The target is a DUF3846 domain-containing protein from Priestia aryabhattai: MLKVIIVEPNEMPYVREIGDGLYCMRKIVGGYIECVNLGIGLTLVCNEEGKLNGLPPNRIVGGDVIAGTFFLTKREANTGDFVDLSELEIEMLMNDFCEFVIGR

The starting design is a 92-residue minibinder: NSKKARIAREKKKTIRMIRVLFRRIFWLLRKIFELDPNVEEAKEIEKESEEAQSYFENNELSLEELQERAAEAEETVLKLMALYEEVKAAAN

This is the structural model for those sequences.
């Protein structure tokens, strides 16, 4: 099980435990996954073809629009394995993703 | 695809990461100053980070320079996370 933050379009982020296999990840994002590096091991996992498949715009990340439901996790630097978020990392990411695309 | 296209894609990814890292740096600084507005190390990091952000935003940087800036910003985030926990413990 993996503690992550789920971010749905027009919804506040929330913490959830998910299965740590690729199948569970693909179900969450609705397709093949893309991993976006946010630094210090923090990783955004989204639908690889989200914009192309017309998924709703969700958040702006570093000036780029991410489409569809995504989740936030952490990857261990040496192995690339998905690991749990710490309490401070959760607080930081909640702040990063509390603003919706609507009203921009 | 061409070498130029690969470099451009890597630059875009690195720029995105740097922007996210600066958001974290300034968020952490606000958290620290809310607890103690007089933390000298945080004031120094704030000044350096404002200058680094301005340089990043006002200059076209090579991929190598962007990667160096990203590594520096990551180190700063880690330092601020540790500093925040230290200041938080002292305030409580």
């Amino acid at each position: 099980m993996l503690k992550v933050i789920i971010v749905e379009p027009n919804e506040m982020p929330y913490v959830r435990e998910i299965g740590d296999g690729l199948y569970c990840m693909r179900k969450i994002v609705g397709g093949y996954i893309e991993c976006v590096n946010l630094g210090i091991g923090l990783t955004l996992v989204c639908n690889e073809e989200g914009k192309l498949n017309g998924l709703p715009p969700n958040r702006i990340v570093g000036g780029d629009v991410i489409a569809g439901t995504f989740f936030l996790t952490k990857r261990e630097a040496n192995t690339g394995d998905f690991v749990d978020l710490s309490e401070l990392e959760i607080e930081m990411l909640m702040n990063d993703f509390c603003e919706f695309v609507i009203g921009r | 695809n061409s070498k130029k296209a690969r470099i451009a894609r890597e630059k875009k990814k690195t720029i995105r990461m740097i922007r996210v890292l600066f958001r974290r740096i300034f968020w952490l600084l606000r958290k620290i100053f809310e607890l103690d507005p007089n933390v000298e190390e945080a004031k120094e990091i704030e000044k350096e980070s404002e200058e680094a952000q301005s340089y990043f935003e006002n200059n076209e940087l090579s991929l190598e320079e962007l990667q160096e800036r990203a590594a520096e910003a990551e180190e700063t985030v880690l330092k601020l996370m540790a500093l925040y926990e230290e200041v938080k413990a002292a305030a409580n």

The site on the target combines a strand and loop (Val36 to Leu42), the stretch from Val61 to Asp64, and a helix carrying hydrophobic Leu88 and Met92 beside acidic Glu91 and Asp96. Binder helix 1 spans these patches, while helix 3 meets the target around Ile40 and Leu88. All structures and outcomes here are model-based predictions, untested by experiment.

## Mutant 1: position 84

Binder Tyr84, which rests on target Leu88, goes to Met. In silico, affinity is on par with the starting design, so Tyr stays. Met84 finds no lasting contact, suggesting that this packing contributes little.

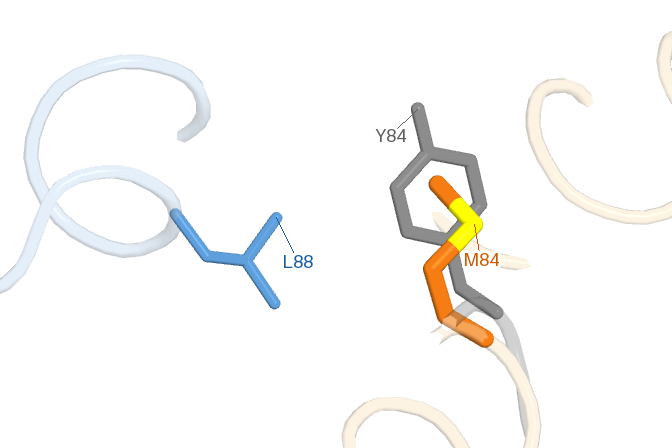
Tyr84 to Met beside target Leu88, with the old side chain gray, the new one orange and the target's residues blue. In every panel, a dashed line is a polar contact in that particular model; the text counts only contacts that most of the models share.

## Mutant 2: position 12

Lys12 to Ser shortens a helix 1 residue that only grazes target Asp64. The predicted consequence is preserved binding, and Lys stays. Serine also just brushes Asp64, so there was probably little to lose.

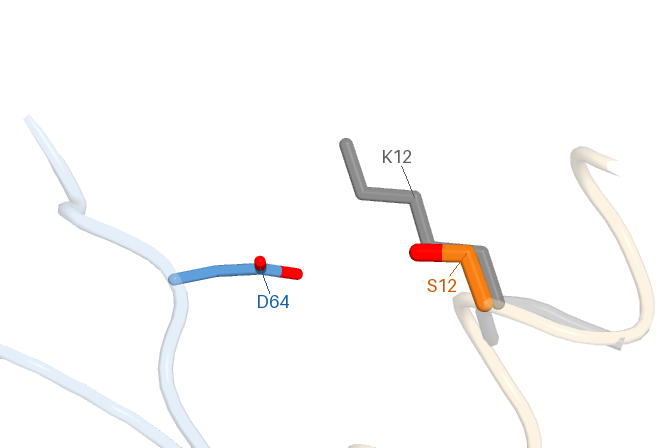
Lys12 to Ser near target Asp64.

## Mutant 3: positions 74 and 77

Glu74 to Tyr comes with Val77 to Ile. Both original residues lie against target Ile40, and Glu74 also hydrogen-bonds to its backbone and touches target Gly39. The pair is predicted to be strongly affinity-reducing and is dropped.

Both replacements still touch Ile40, but the hydrogen bond is gone, as is binder Arg16's salt bridge to target Asp64. Lost polar anchoring is a plausible cause, though the mutations aren't separated here.

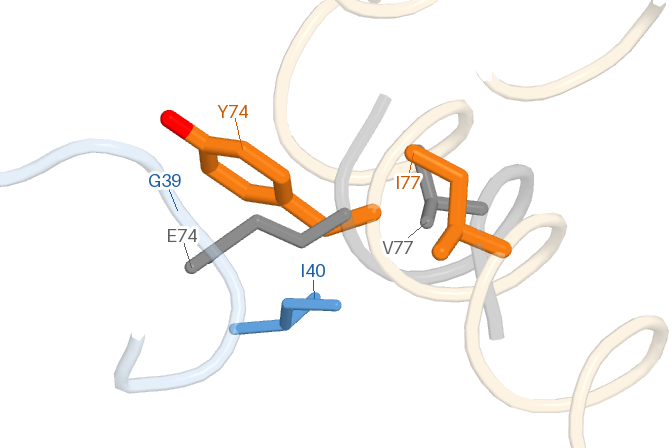
Glu74 to Tyr and Val77 to Ile at target Gly39 and Ile40.

## Mutant 4: position 12

Binder Lys12, at the fringe of target Asp64, now goes to Tyr. Modelled binding is stronger than that of the starting design, making this the best design so far.

Tyr12 lies against Asp64 and hydrogen-bonds to it, and binder Arg16 also packs there. The rigid ring probably holds its hydroxyl within reach of the carboxylate, which serine is too short to do.

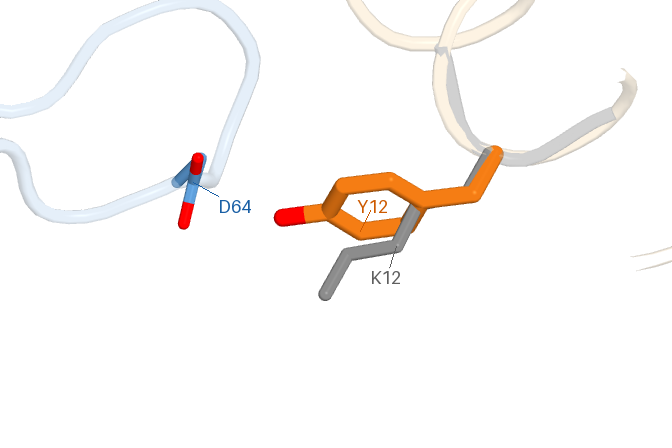
Lys12 to Tyr near target Asp64.

## Mutant 5: positions 12 and 84

Tyr12 to Arg and Tyr84 to Pro replace the binder rings touching target Asp64 and Leu88, respectively. The pair is predicted to underperform the best design so far and is discarded. Neither new residue holds a contact, despite arginine's complementary charge. Losing the Asp64 hydrogen bond may matter, and proline could also distort helix 3.

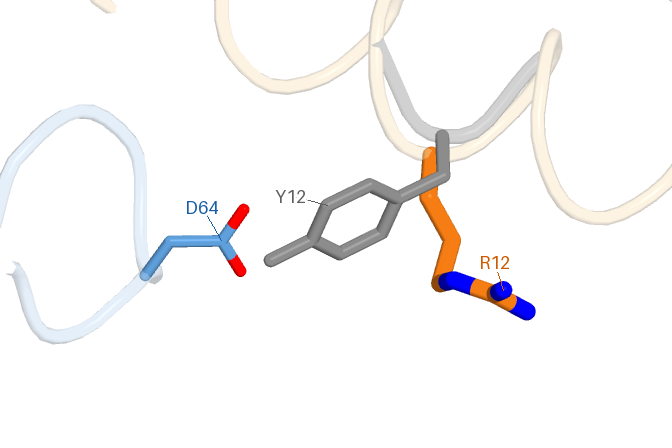
Tyr12 to Arg near target Asp64.

## Mutant 6: position 74

Glu74 to Leu changes only the binder residue that touches target Gly39 and bonds to the Ile40 backbone. Incorporating it is expected to reduce affinity sharply, so Glu stays.

Leu74 still meets Ile40, but its side chain cannot hydrogen-bond. Farther away, binder Tyr12 loses target Asp64. Hydrophobic contact apparently cannot replace a polar anchor that may help position the whole binder.

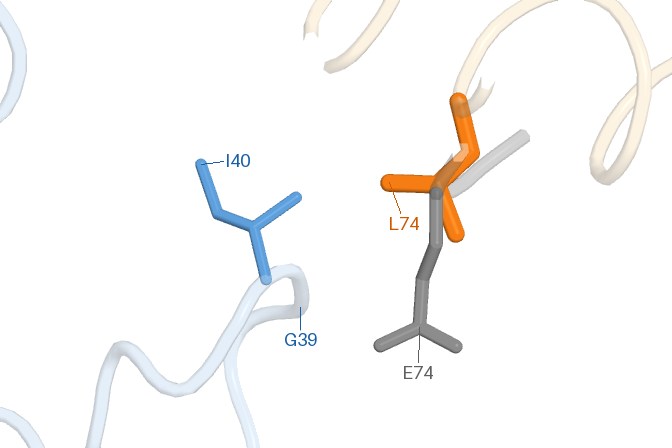
Glu74 to Leu at target Gly39 and Ile40.

## Mutant 7: positions 20 and 70

Val20 to Gln is paired with Ala70 to Gly. Val20 sits on target Leu38, while Ala70 has no persistent target contact. Computed affinity improves over the best design so far, and both mutations are carried forward.

Gln20 reaches target Val61 and hydrogen-bonds to the Gly62 backbone, while binder Gly70 stays off the interface. A longer side chain satisfying an exposed backbone group is an appealing explanation, but neither mutation is tried alone.

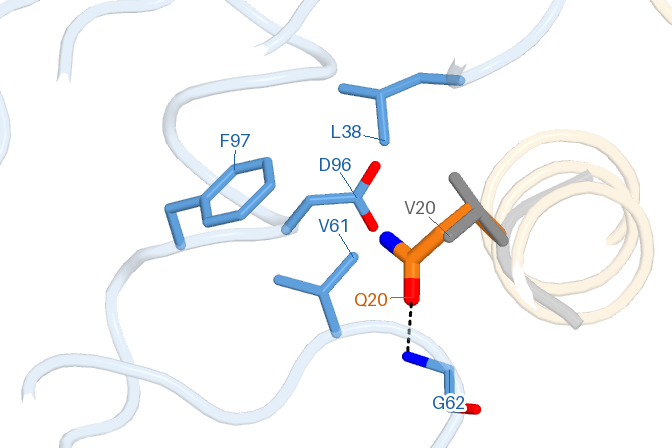
Val20 to Gln among target Leu38, Val61, Gly62, Asp96 and Phe97.

## Mutant 8: positions 19 and 28

The mutations are Arg19 to Val and Leu28 to His. Arg19 bonds to the backbone of target Gly62, and Leu28 nestles against target Leu88 and Met92. The modelled consequence is weakened binding, so neither is kept.

Val19 touches Gly62 without bonding, His28 only skims the hydrophobic pair, and binder Gln20 loses its own bond to Gly62. Either lost backbone bonding or poorer packing could be responsible.

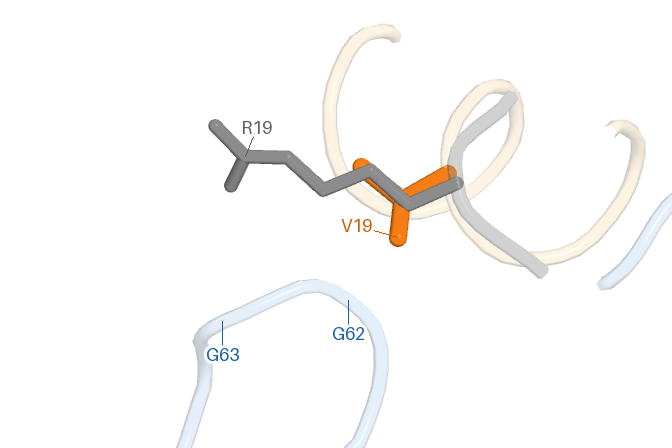
Arg19 to Val beside target Gly62 and Gly63.

## Mutant 9: positions 24 and 31

Arg24 to Gln comes with Lys31 to Tyr. Arg24 bonds to the target backbone at Leu38 and Gly39 and contacts Leu38, Leu42 and Met92. Binder Lys31 forms a salt bridge with target Glu91. The pair is predicted to be affinity-enhancing and gives the new best design so far.

Gln24 retains the Leu38 bond and Met92 contact. Tyr31 covers target Leu88, Glu91 and Met92, bonding to Asn95 and the Glu91 backbone, and binder Trp27 gains a hydrogen bond to target Asp96. Together, the mutations may seat helix 1 better against the target helix.

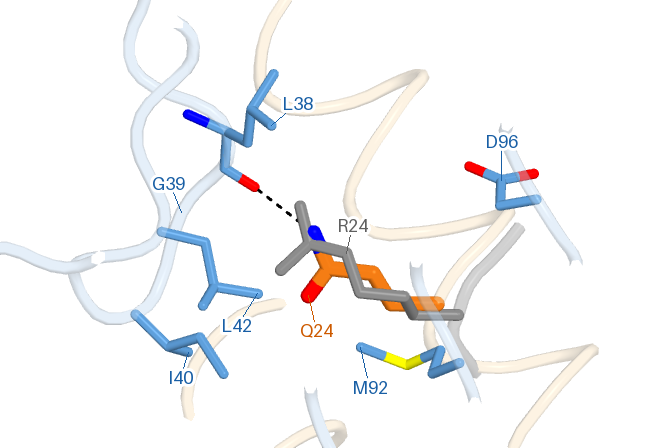
Arg24 to Gln among target Leu38, Gly39, Leu42, Met92 and Asp96.

## Mutant 10: position 17

Binder Met17, lying along target Asn37, Leu38 and Gly39, goes to Thr. Predicted binding is on par with the best design so far, and Met stays. Thr17 touches only Asn37 but bonds to its backbone, which may offset the lost packing.

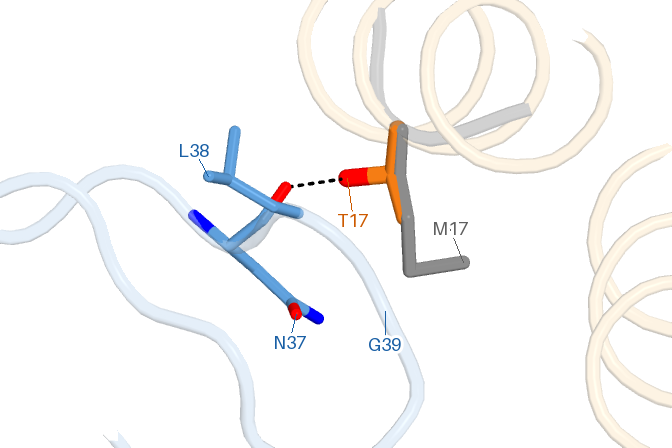
Met17 to Thr along target Asn37, Leu38 and Gly39.

## Mutant 11: positions 12 and 81

Tyr12 to Phe removes the hydroxyl facing target Asp64, and Met81 to Thr shortens a side chain spanning target Ile40 and Leu88. In the model, this mutant falls far short of the best design so far and is dropped.

Neither replacement keeps a stable contact, and binder Gln20 and Trp27 lose hydrogen bonds. A gap in the hydrophobic packing, the missing hydroxyl or both could explain the drop.

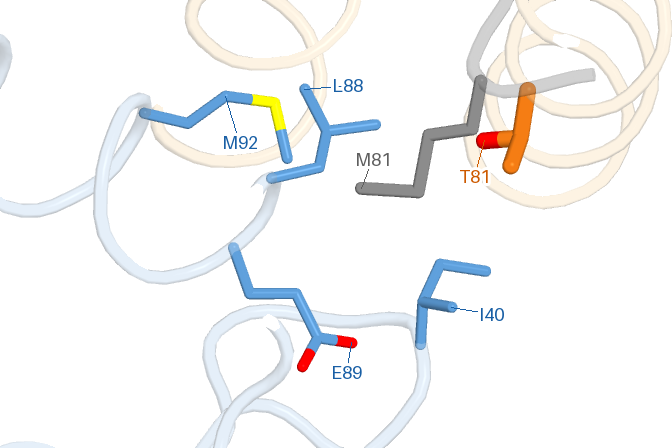
Met81 to Thr among target Ile40, Leu88, Glu89 and Met92.

## Mutant 12: positions 24 and 78

Gln24 to His accompanies Leu78 to Arg. Gln24 bonds to the backbone of target Leu38 and touches Met92, while binder Leu78 leans on target Ile40. Incorporating both is predicted to reduce affinity, so they are left out. The new residues keep the same partners, and the contacts don't explain the result.

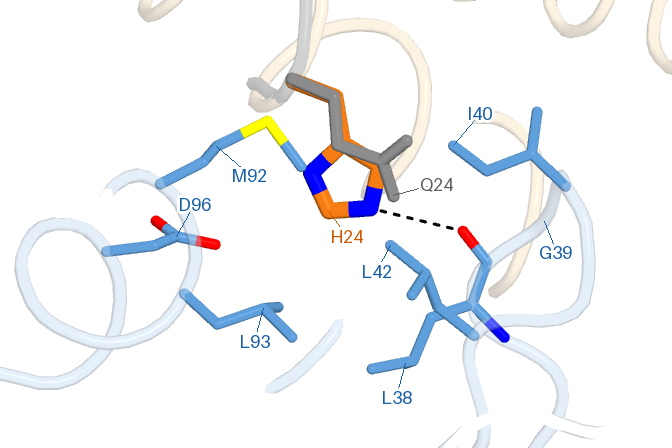
Gln24 to His among target Leu38, Gly39, Leu42, Met92 and Asp96.

## Mutant 13: positions 12 and 16

Tyr12 to Asn and Arg16 to Leu replace the hydrogen-bond and salt-bridge partners of target Asp64. Arg16 also touches target Val36 and Gly62. In silico, affinity is about level with the best design so far, which is retained.

Asn12 has no settled contact, while Leu16 fits against target Val36, Val61 and Gly62. Hydrophobic packing may compensate for letting go of Asp64.

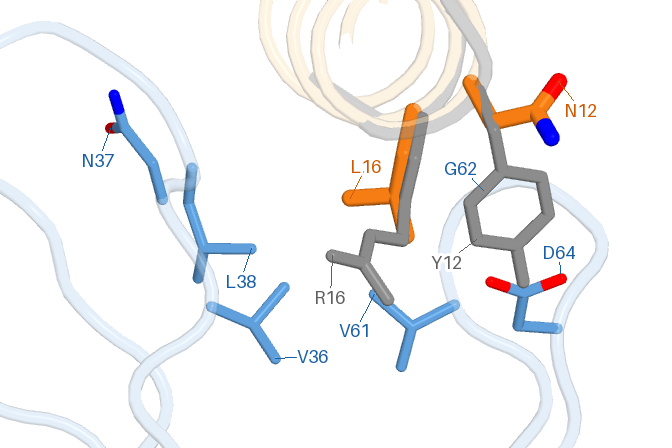
Arg16 to Leu and Tyr12 to Asn near target Val36, Val61, Gly62 and Asp64.

## Mutant 14: positions 20 and 31

Gln20 to Asn shortens the amide bonded to target Gly62, and Tyr31 to Gly removes the ring covering target Leu88, Glu91 and Met92. The computed consequence is weakened binding, and neither is adopted.

Asn20 bonds to the backbone of target Leu38 instead, binder Gln24 loses its bond there, and Gly31 holds no contact. Shorter reach and glycine's tendency to loosen helices may both contribute.

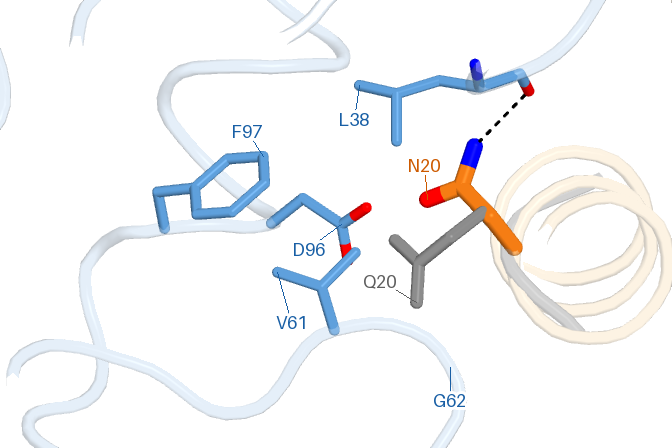
Gln20 to Asn among target Leu38, Val61, Gly62, Asp96 and Phe97.

## Mutant 15: positions 31 and 75

Tyr31 to Lys restores the original residue opposite target Glu91, and Glu75 to Ala changes a binder position with no regular target contact. The pair is predicted to be affinity-neutral and isn't carried forward.

Lys31 regains the Glu91 salt bridge, and binder Trp27 trades target Asp96 for Leu88 and Glu91. This hints that the gain in mutant 9 need not depend on tyrosine, although Ala75 complicates the comparison.

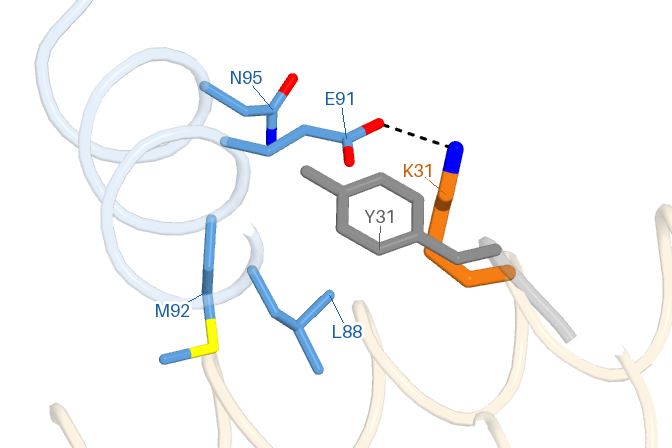
Tyr31 to Lys facing target Leu88, Glu91, Met92 and Asn95.

## Mutant 16: positions 24 and 74

Gln24 to Lys and Glu74 to Ser replace residues bonded to the target backbone at Leu38 and Ile40, respectively. Modelled binding is far weaker than that of the best design so far, so both are rejected.

Lys24 forms a salt bridge with target Asp96, but Ser74 hardly reaches Ile40 and both backbone bonds vanish. That fits an anchoring role for Glu74, though Lys24 may share the blame.

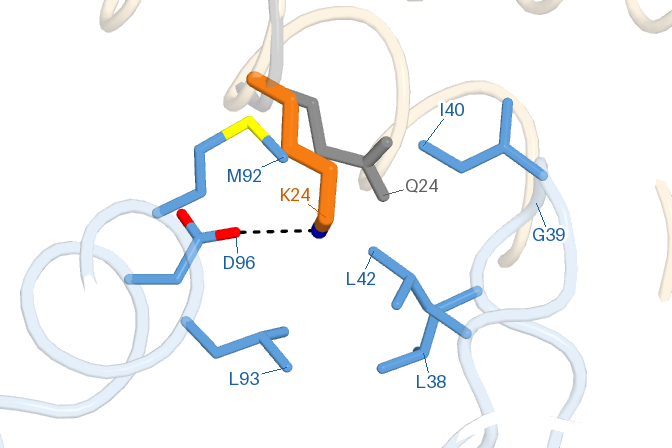
Gln24 to Lys among target Leu38, Leu42, Met92 and Asp96.

## Mutant 17: position 84

Binder Tyr84, against target Leu88, goes to His. The mutant is predicted to roughly match the best design so far, and Tyr stays. His84 keeps the contact, but since Met loses it without apparent cost, this position is probably just tolerant.

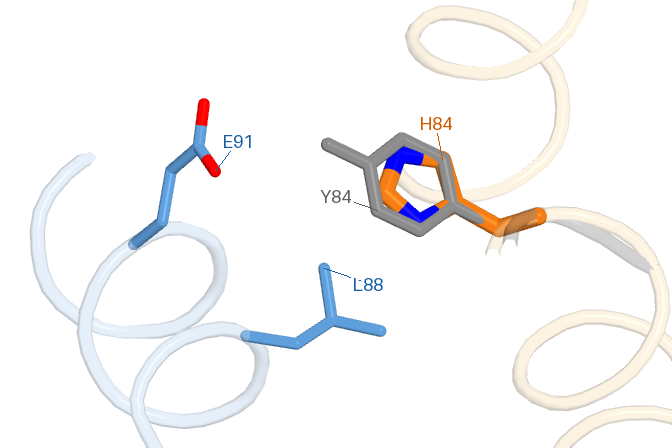
Tyr84 to His near target Leu88 and Glu91.

## Mutant 18: positions 12 and 23

Tyr12 to Arg is combined with Arg23 to Tyr. Tyr12 bonds to target Asp64, and Arg23 forms a salt bridge with target Asp96. Incorporating the pair is expected to cut affinity greatly, so it is dropped.

Arg12 again fails to engage, Tyr23 touches Asp96 without charge pairing, and binder Gln20 and Trp27 lose their hydrogen bonds. Disruption at both aspartates probably adds up.

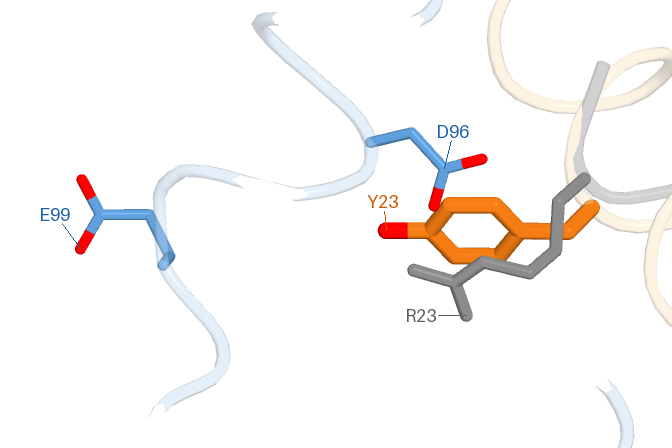
Arg23 to Tyr near target Asp96 and Glu99.

## The overall best design

Mutant 9 is the best overall, carrying Lys12 to Tyr, Val20 to Gln, Arg24 to Gln, Lys31 to Tyr and Ala70 to Gly. It is predicted to bind far better than the starting design, with a confidently modelled interface.

Its sequence is: NSKKARIAREKYKTIRMIRQLFRQIFWLLRYIFELDPNVEEAKEIEKESEEAQSYFENNELSLEELQERGAEAEETVLKLMALYEEVKAAAN

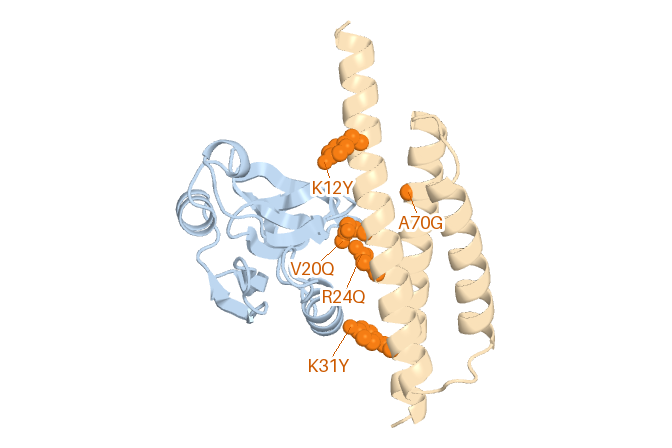
The final complex, with the target pale blue, the binder pale orange and side chains that differ from the start as orange spheres.

## What this target wants

The predictions favor polar side chains that reach the target's exposed backbone, surrounded by hydrophobic packing. Binder Glu74, bonded to target Ile40, is the clearest case. Paired mutations also support binder Arg19 and Gln20 at target Gly62, and binder Gln24 at target Leu38.

Around these, the favored design uses binder Trp27, Leu28, Val77, Leu78 and Met81 to cover target Ile40, Leu88 and Met92, with positively charged Arg23 facing target Asp96. Binder Tyr12 helps at target Asp64, although Asn12 with Leu16 does about as well. There is also latitude in the binder for Thr17, Lys31, and Met or His at 84.

Above all, the predictions argue against replacing Glu74. Less directly, they discourage polar or charged residues at binder positions 28, 78 and 81, losing the charge at 23, and putting glycine at 31 or proline at 84.